The target is the bacterial UPF0235 protein HZ993_11205.

Target sequence: MTPSRPRNATGDTFFAWDGDTLVVNILGKPAASKDAIGKPMGTQLKVSVTAAPKDGKATDHMVRFLAPLFGVAVADIEVVFGQESIHKQLRIKAPKKLPAVFSV

Starting minibinder: QRASIEEFNRRWARQLARELEELEGSPEEQIDFVDSFGNPEEFLRFFRRSLSPEEYRRFRRRYERVKRLRRRMRL

Computed backbone of the complex, before any changes:
Amino acid sequence: MTPSRPRNATGDTFFAWDGDTLVVNILGKPAASKDAIGKPMGTQLKVSVTAAPKDGKATDHMVRFLAPLFGVAVADIEVVFGQESIHKQLRIKAPKKLPAVFSV
Amino acid sequence: QRASIEEFNRRWARQLARELEELEGSPEEQIDFVDSFGNPEEFLRFFRRSLSPEEYRRFRRRYERVKRLRRRMRL
């Protein structure tokens, strides 16, 4: 019953595994009051950052915020799509830990 | 593995396309939604790669309609 890797129990998923790489669909919420991982919204995970939504700076800030939460370096996170968009996909190489939202 | 990621991307593209469709009758919200994707070439490529040709053509027609609305509303 308990899977070896986390899955979205509702049938919709905001993440998938590509080998040891975690692929995550993000709905960014820039100019927020704090940096935080929010709740899943269907096929996307809300992530808030305090940085303004300009020139890709919010995305760079988000990557720096997320890296320690997954136990990886900033260089281990690739923005596949959406560097300048609130809709983005990240690849996180070989995460050493996972935020609680990835647990069922 | 590649099939799994393709299915993952297809589900995401379908959700985004559905959200745009659900804004039918709300031109300002449709424009805001499309603008939230940033670079049009980047997100259109994602949709084309992720949706079936039929689904992409349906999405593309809506996208083009929103572009015309945006031009008329000077946004």

All structures and outcomes here come from a structure prediction model, and none has been tested experimentally.

We begin with Phe8Asp/Phe37Asp, which underperforms the starting design in silico by a wide margin. In the binder's first helix, Phe8 lies against target residues Thr13 through Ala16, Val23 and Asn25, while Phe37, in the second helix, rests on the target's His87. With aspartates in their place, the model cannot settle on a reliable complex. Burying charge where aromatic rings sat is probably costly, though we cannot divide the blame.

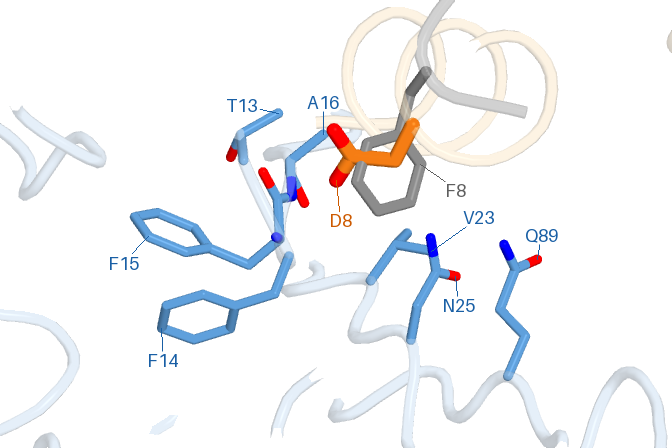
Phe8Asp, overlaid on the earlier pose near target Phe14, Phe15 and Val23, with the old side chain gray, the new one orange and target residues blue. Here and below, any dashes link polar atoms that lie close in one sampled model; the discussion ignores those that don't recur across predictions.

With Leu16Glu/Phe37Met, predicted binding is weaker. Methionine keeps the contacts Phe37 made with the target's Ser85 and His87, but glutamate only grazes Gln44 and His87, where the first helix's Leu16 had packed against the histidine. The binder's Trp12 also slips off target Lys88 and Gln89, and its Ser36 loses a backbone hydrogen bond to Ile86, suggesting that the surrounding patch loosens.

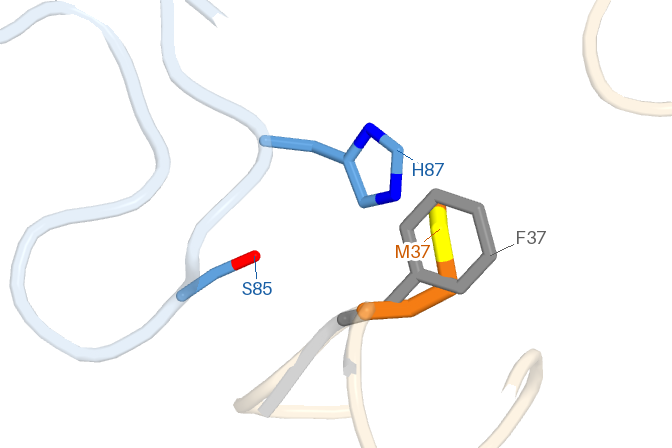
Phe37Met beside target Ser85 and His87.

Trp12Asn/Phe46Ser is computed to be unfavorable. The binder's Trp12 spans the target's Asn25, Gln44, Phe81 and His87 through Gln89. Asparagine touches only Asn25 and Thr43, hydrogen bonding to the latter. In the third helix, serine scarcely reaches target Phe81, which Phe46 had covered. Both mutations shrink a large side chain, so lost packing is a plausible cause.

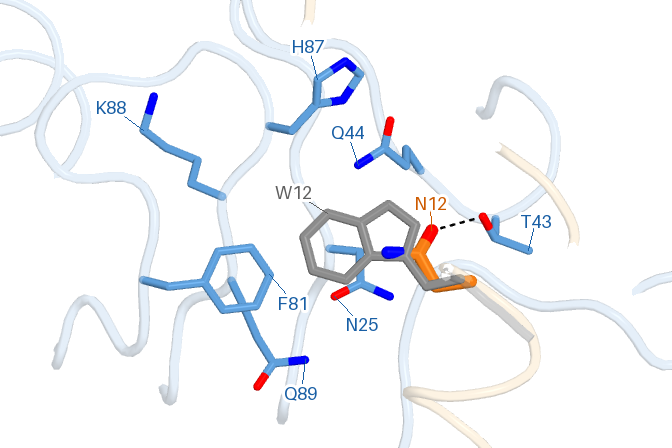
Trp12Asn with target Asn25, Thr43, Gln44 and Phe81.

Ser36Thr leaves predicted binding essentially unchanged. At this second-helix position, both residues make backbone hydrogen bonds to the target's Ser85 and Ile86, lean on Ile86 and hydrogen bond to His87. Threonine keeps the hydroxyl, and its extra methyl seems to add nothing. The starting design remains the incumbent.

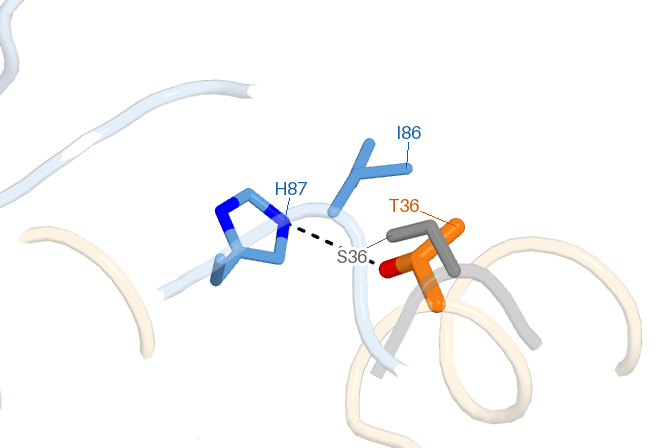
Ser36Thr next to target Ile86 and His87.

Trp12Arg outperforms the incumbent in silico. Arginine gives up the ring's packing on target Phe81 and His87 through Gln89, but lies along Asn25, Thr43 and Gln44. It hydrogen bonds to Asn25, Gln44 and the backbones of Ile26 and Lys88, and the binder's Phe43 now meets His87. A long side chain tipped with hydrogen bond donors appears to suit this partly polar site. This mutant becomes the incumbent.

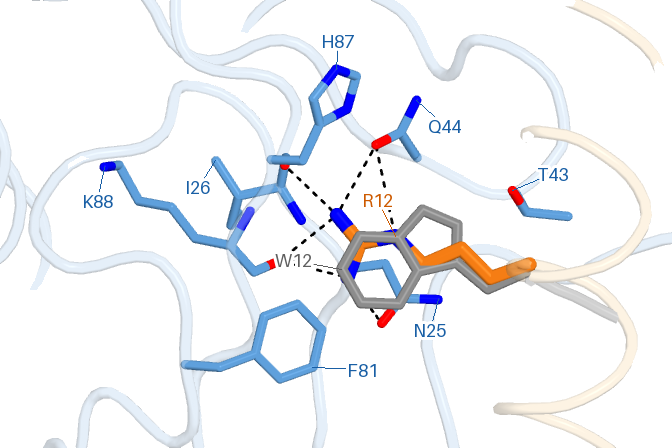
Trp12Arg among target Asn25, Ile26, Gln44 and Lys88.

Leu16Val is predicted to weaken binding sharply. In the incumbent, Leu16 only brushes the target's Gln44 and His87, and valine makes no lasting contact. So small a loss does not explain so large an effect. Valine branches close to the backbone and suits helices less well than leucine, so the cost may lie within the binder.

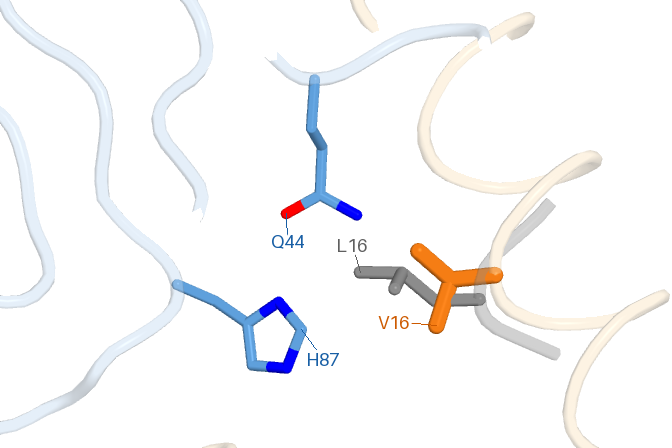
Leu16Val near target Gln44 and His87.

For Phe8Gln, predicted binding is far weaker. The ring's packing on target Thr13 through Ala16, Val23 and Asn25 gives way to a complex that the model cannot place with confidence. This mutation comes alone, and glutamine is neutral. Together with the earlier aspartate, that suggests the site rejects polar side chains whether or not they are charged.

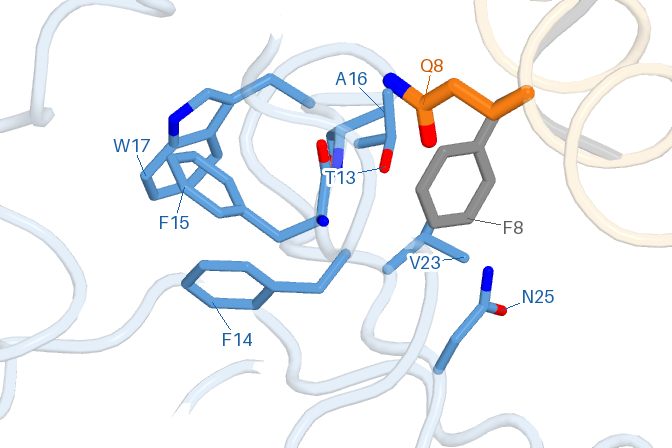
Phe8Gln, overlaid on the earlier pose near target Phe14, Phe15 and Val23.

Ile5Val/Phe46Met is computed to be strongly unfavorable. Early in the first helix, Ile5 touches the target's Asp18 and Val23, and the shorter valine keeps only Asp18. Methionine at binder position 46 still sits on target Phe81, though without an aromatic ring. Either change could loosen the hydrophobic fit, but the visible differences are modest for such a drop.

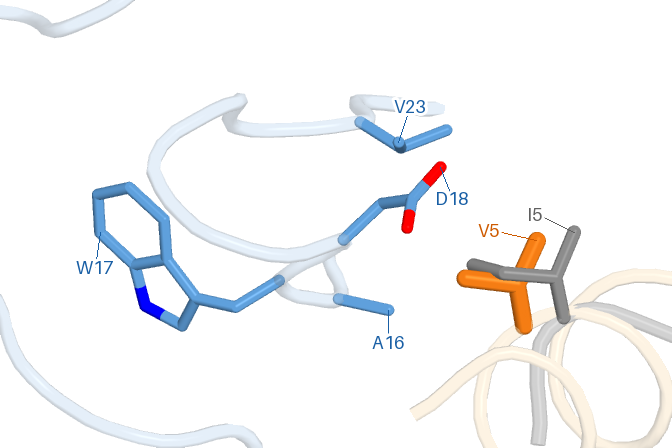
Ile5Val with target Ala16, Asp18 and Val23.

Ala3Ile is predicted to strengthen binding. Ala3, in the binder's opening loop, has no stable contact, whereas isoleucine just reaches the target's Thr13 and Ala16. The binder's Arg2 also settles against target Trp17, while its Phe43 leaves His87. The larger nonpolar side chain may help seat this end of the chain, although its own contacts are light. We carry Ile3 forward alongside Arg12.

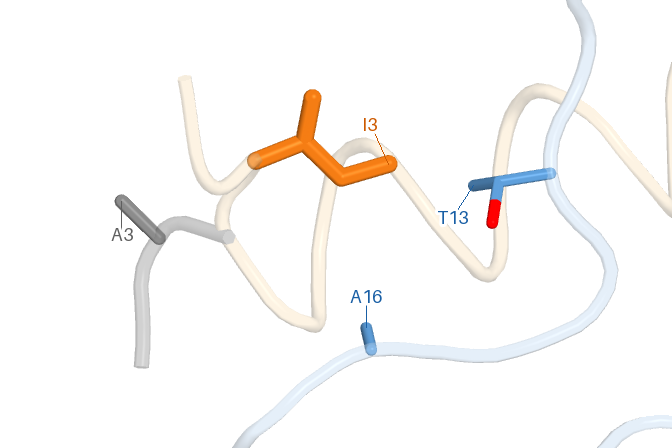
Ala3Ile near target Thr13 and Ala16, with the old binder overlaid on the new pose.

Next, Gln15Leu/Phe37Leu underperforms heavily in silico. The first helix's Gln15 hydrogen bonds to both the side chain and backbone of target Thr43. Leucine can only rest against Gly42 and Thr43. At binder position 37, leucine still touches His87 but loses the backbone hydrogen bond to Ser85, and the binder's Glu42 lets go of target Phe81 and Gly82. These scattered losses probably add up, and neither mutation can be singled out.

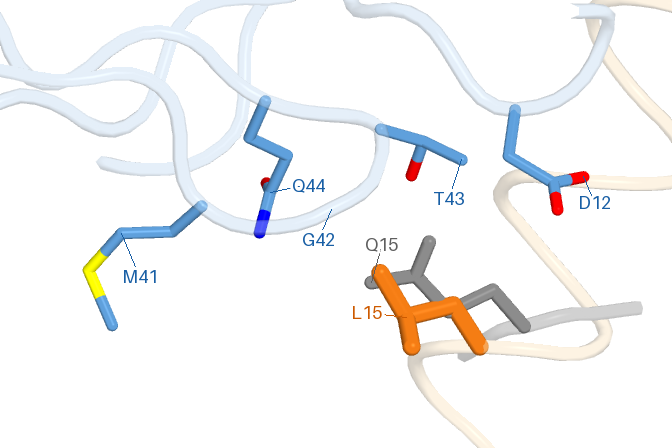
Gln15Leu beside target Gly42 and Thr43.

Predicted binding is stronger with Phe8Leu/Glu29Ala. Leucine covers the same target residues as Phe8, including Phe14, Phe15 and Val23, and the binder's Ile3 now packs properly on Thr13. Position 29, in the second helix, has no persistent target contact before or after. It seems that position 8 needs hydrophobic bulk and can do without a ring. We cannot assign the gain to either mutation alone, and both join the incumbent.

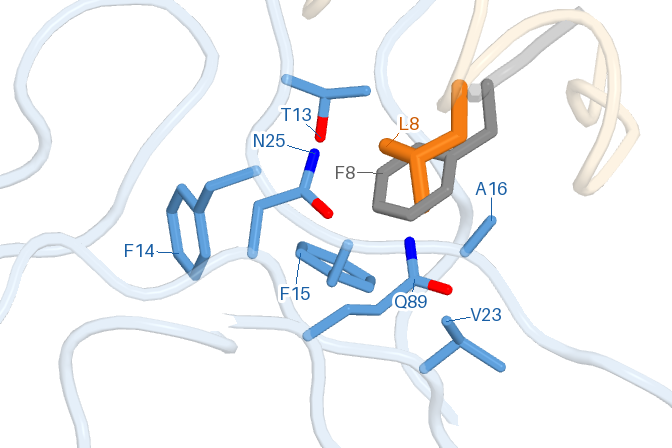
Phe8Leu against target Phe14, Phe15, Val23 and Asn25.

Arg12Leu performs about as well as the incumbent in silico. Leucine forfeits arginine's hydrogen bonds but packs on the target's Asn25, Gln44 and Phe81. Nearby, the binder's Gln15 gains a hydrogen bond to Gln44 and its Leu16 closes on His87, while its Arg2 no longer crowds the target's similarly charged Arg5. These changes apparently compensate, so positive charge at position 12 looks dispensable. The incumbent keeps Arg12.

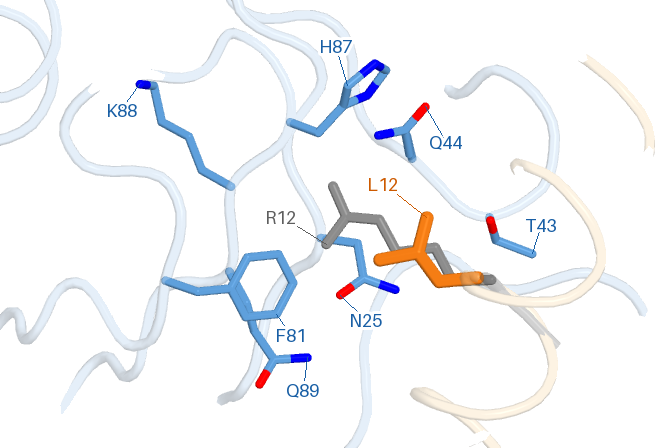
Arg12Leu with target Asn25, Gln44 and Phe81.

Glu42Leu is predicted to weaken binding. From the third helix, Glu42 lies against the target's Phe81 and hydrogen bonds to the backbone of Gly82. Leucine maintains neither contact, and the binder's Arg11 loses its hydrogen bond to the backbone of target Gly11. Despite the aromatic neighbor, a hydrophobic residue gains nothing here, perhaps because the carboxylate is what holds the side chain in place.

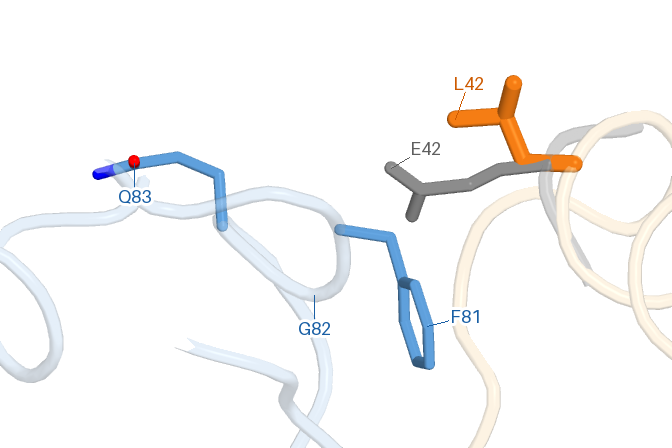
Glu42Leu near target Phe81 and Gly82.

Ser4Tyr/Ile5Arg is computed to be highly unfavorable. Tyrosine in the binder's opening loop merely skims target Ala16, as serine did. Arginine trades Ile5's packing on Ala16, Asp18 and Val23 for a salt bridge to Asp18, and comes close to the target's positive Arg91. The binder's Arg11 also pairs with target Asp12. Lost packing and charge repulsion may outweigh these salt bridges, though the tyrosine could contribute too.

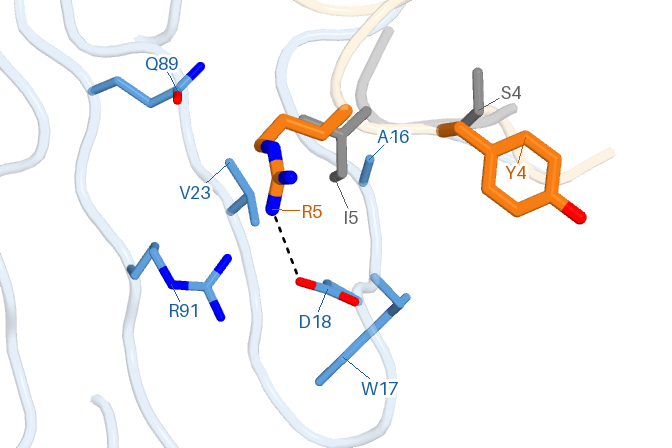
Ser4Tyr/Ile5Arg with target Ala16, Asp18, Val23 and Arg91.

Arg2Lys makes no appreciable difference to predicted binding. The binder's Arg2 rests on target Trp17 but sits near the like charge of the target's Arg5. Lysine engages neither, so a useful contact and a repulsion may simply cancel. The incumbent stays.

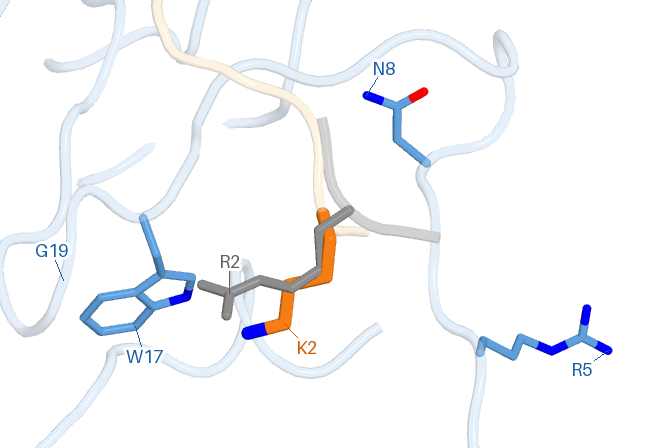
Arg2Lys near target Arg5 and Trp17.

With Arg12Ser, predicted binding is weaker. Serine hydrogen bonds only to target Thr43, giving up arginine's reach to Asn25, Gln44, Ile26 and Lys88. The binder's Gln15 picks up Gly42, but its Leu8 leaves Val23 and its Arg11 releases Gly11. As with asparagine, a short polar side chain seems to leave this site underfilled.

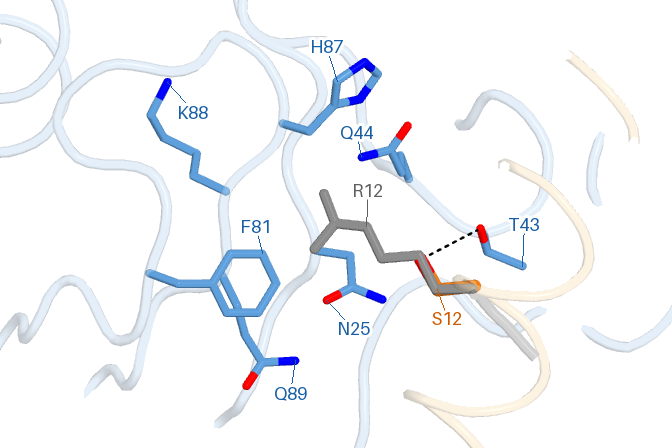
Arg12Ser among target Asn25, Thr43 and Gln44.

The best design overall is therefore Ala3Ile/Phe8Leu/Trp12Arg/Glu29Ala. It has a confidently modelled interface and far outperforms the starting design in silico.

Its sequence: QRISIEELNRRRARQLARELEELEGSPEAQIDFVDSFGNPEEFLRFFRRSLSPEEYRRFRRRYERVKRLRRRMRL

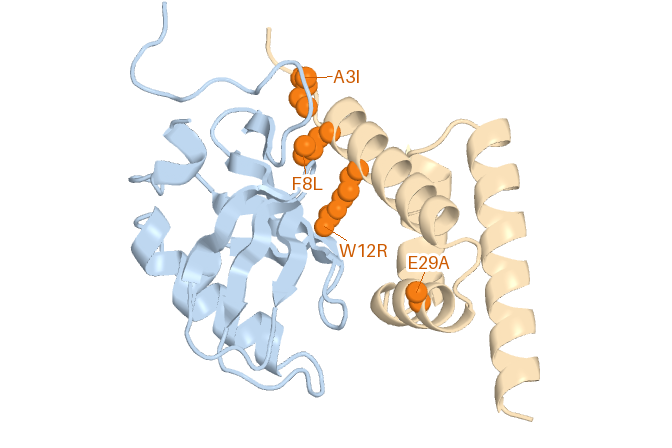
The whole final complex, with the target pale blue, the binder pale orange and side chains that differ from the start shown as orange spheres.

So what does this target want? The predictions favor a first helix that lays hydrophobic side chains on the target's strands: leucine or phenylalanine at binder position 8, against Phe15, Ala16 and Val23, and Ile5 beside it. Ile3 extends that patch toward target Thr13. At binder position 12, they favor enough bulk to span the target's Asn25 and Gln44, with arginine's hydrogen bonds and leucine's packing serving about equally. They also favor keeping Leu16, despite its light contact.

Further along the binder, serine or threonine at position 36 engages target Ser85 through His87, and Glu42 reaches the backbone of Gly82. The predictions also lean toward keeping the binder's Gln15 on Thr43, Phe37 on His87 and Phe46 on Phe81, although these were changed only in double mutants.

They disfavor polar residues at binder position 8, short polar ones at 12, valine at 16 and leucine at 42. More tentatively, they argue against shortening Ile5 or trading its packing for a salt bridge.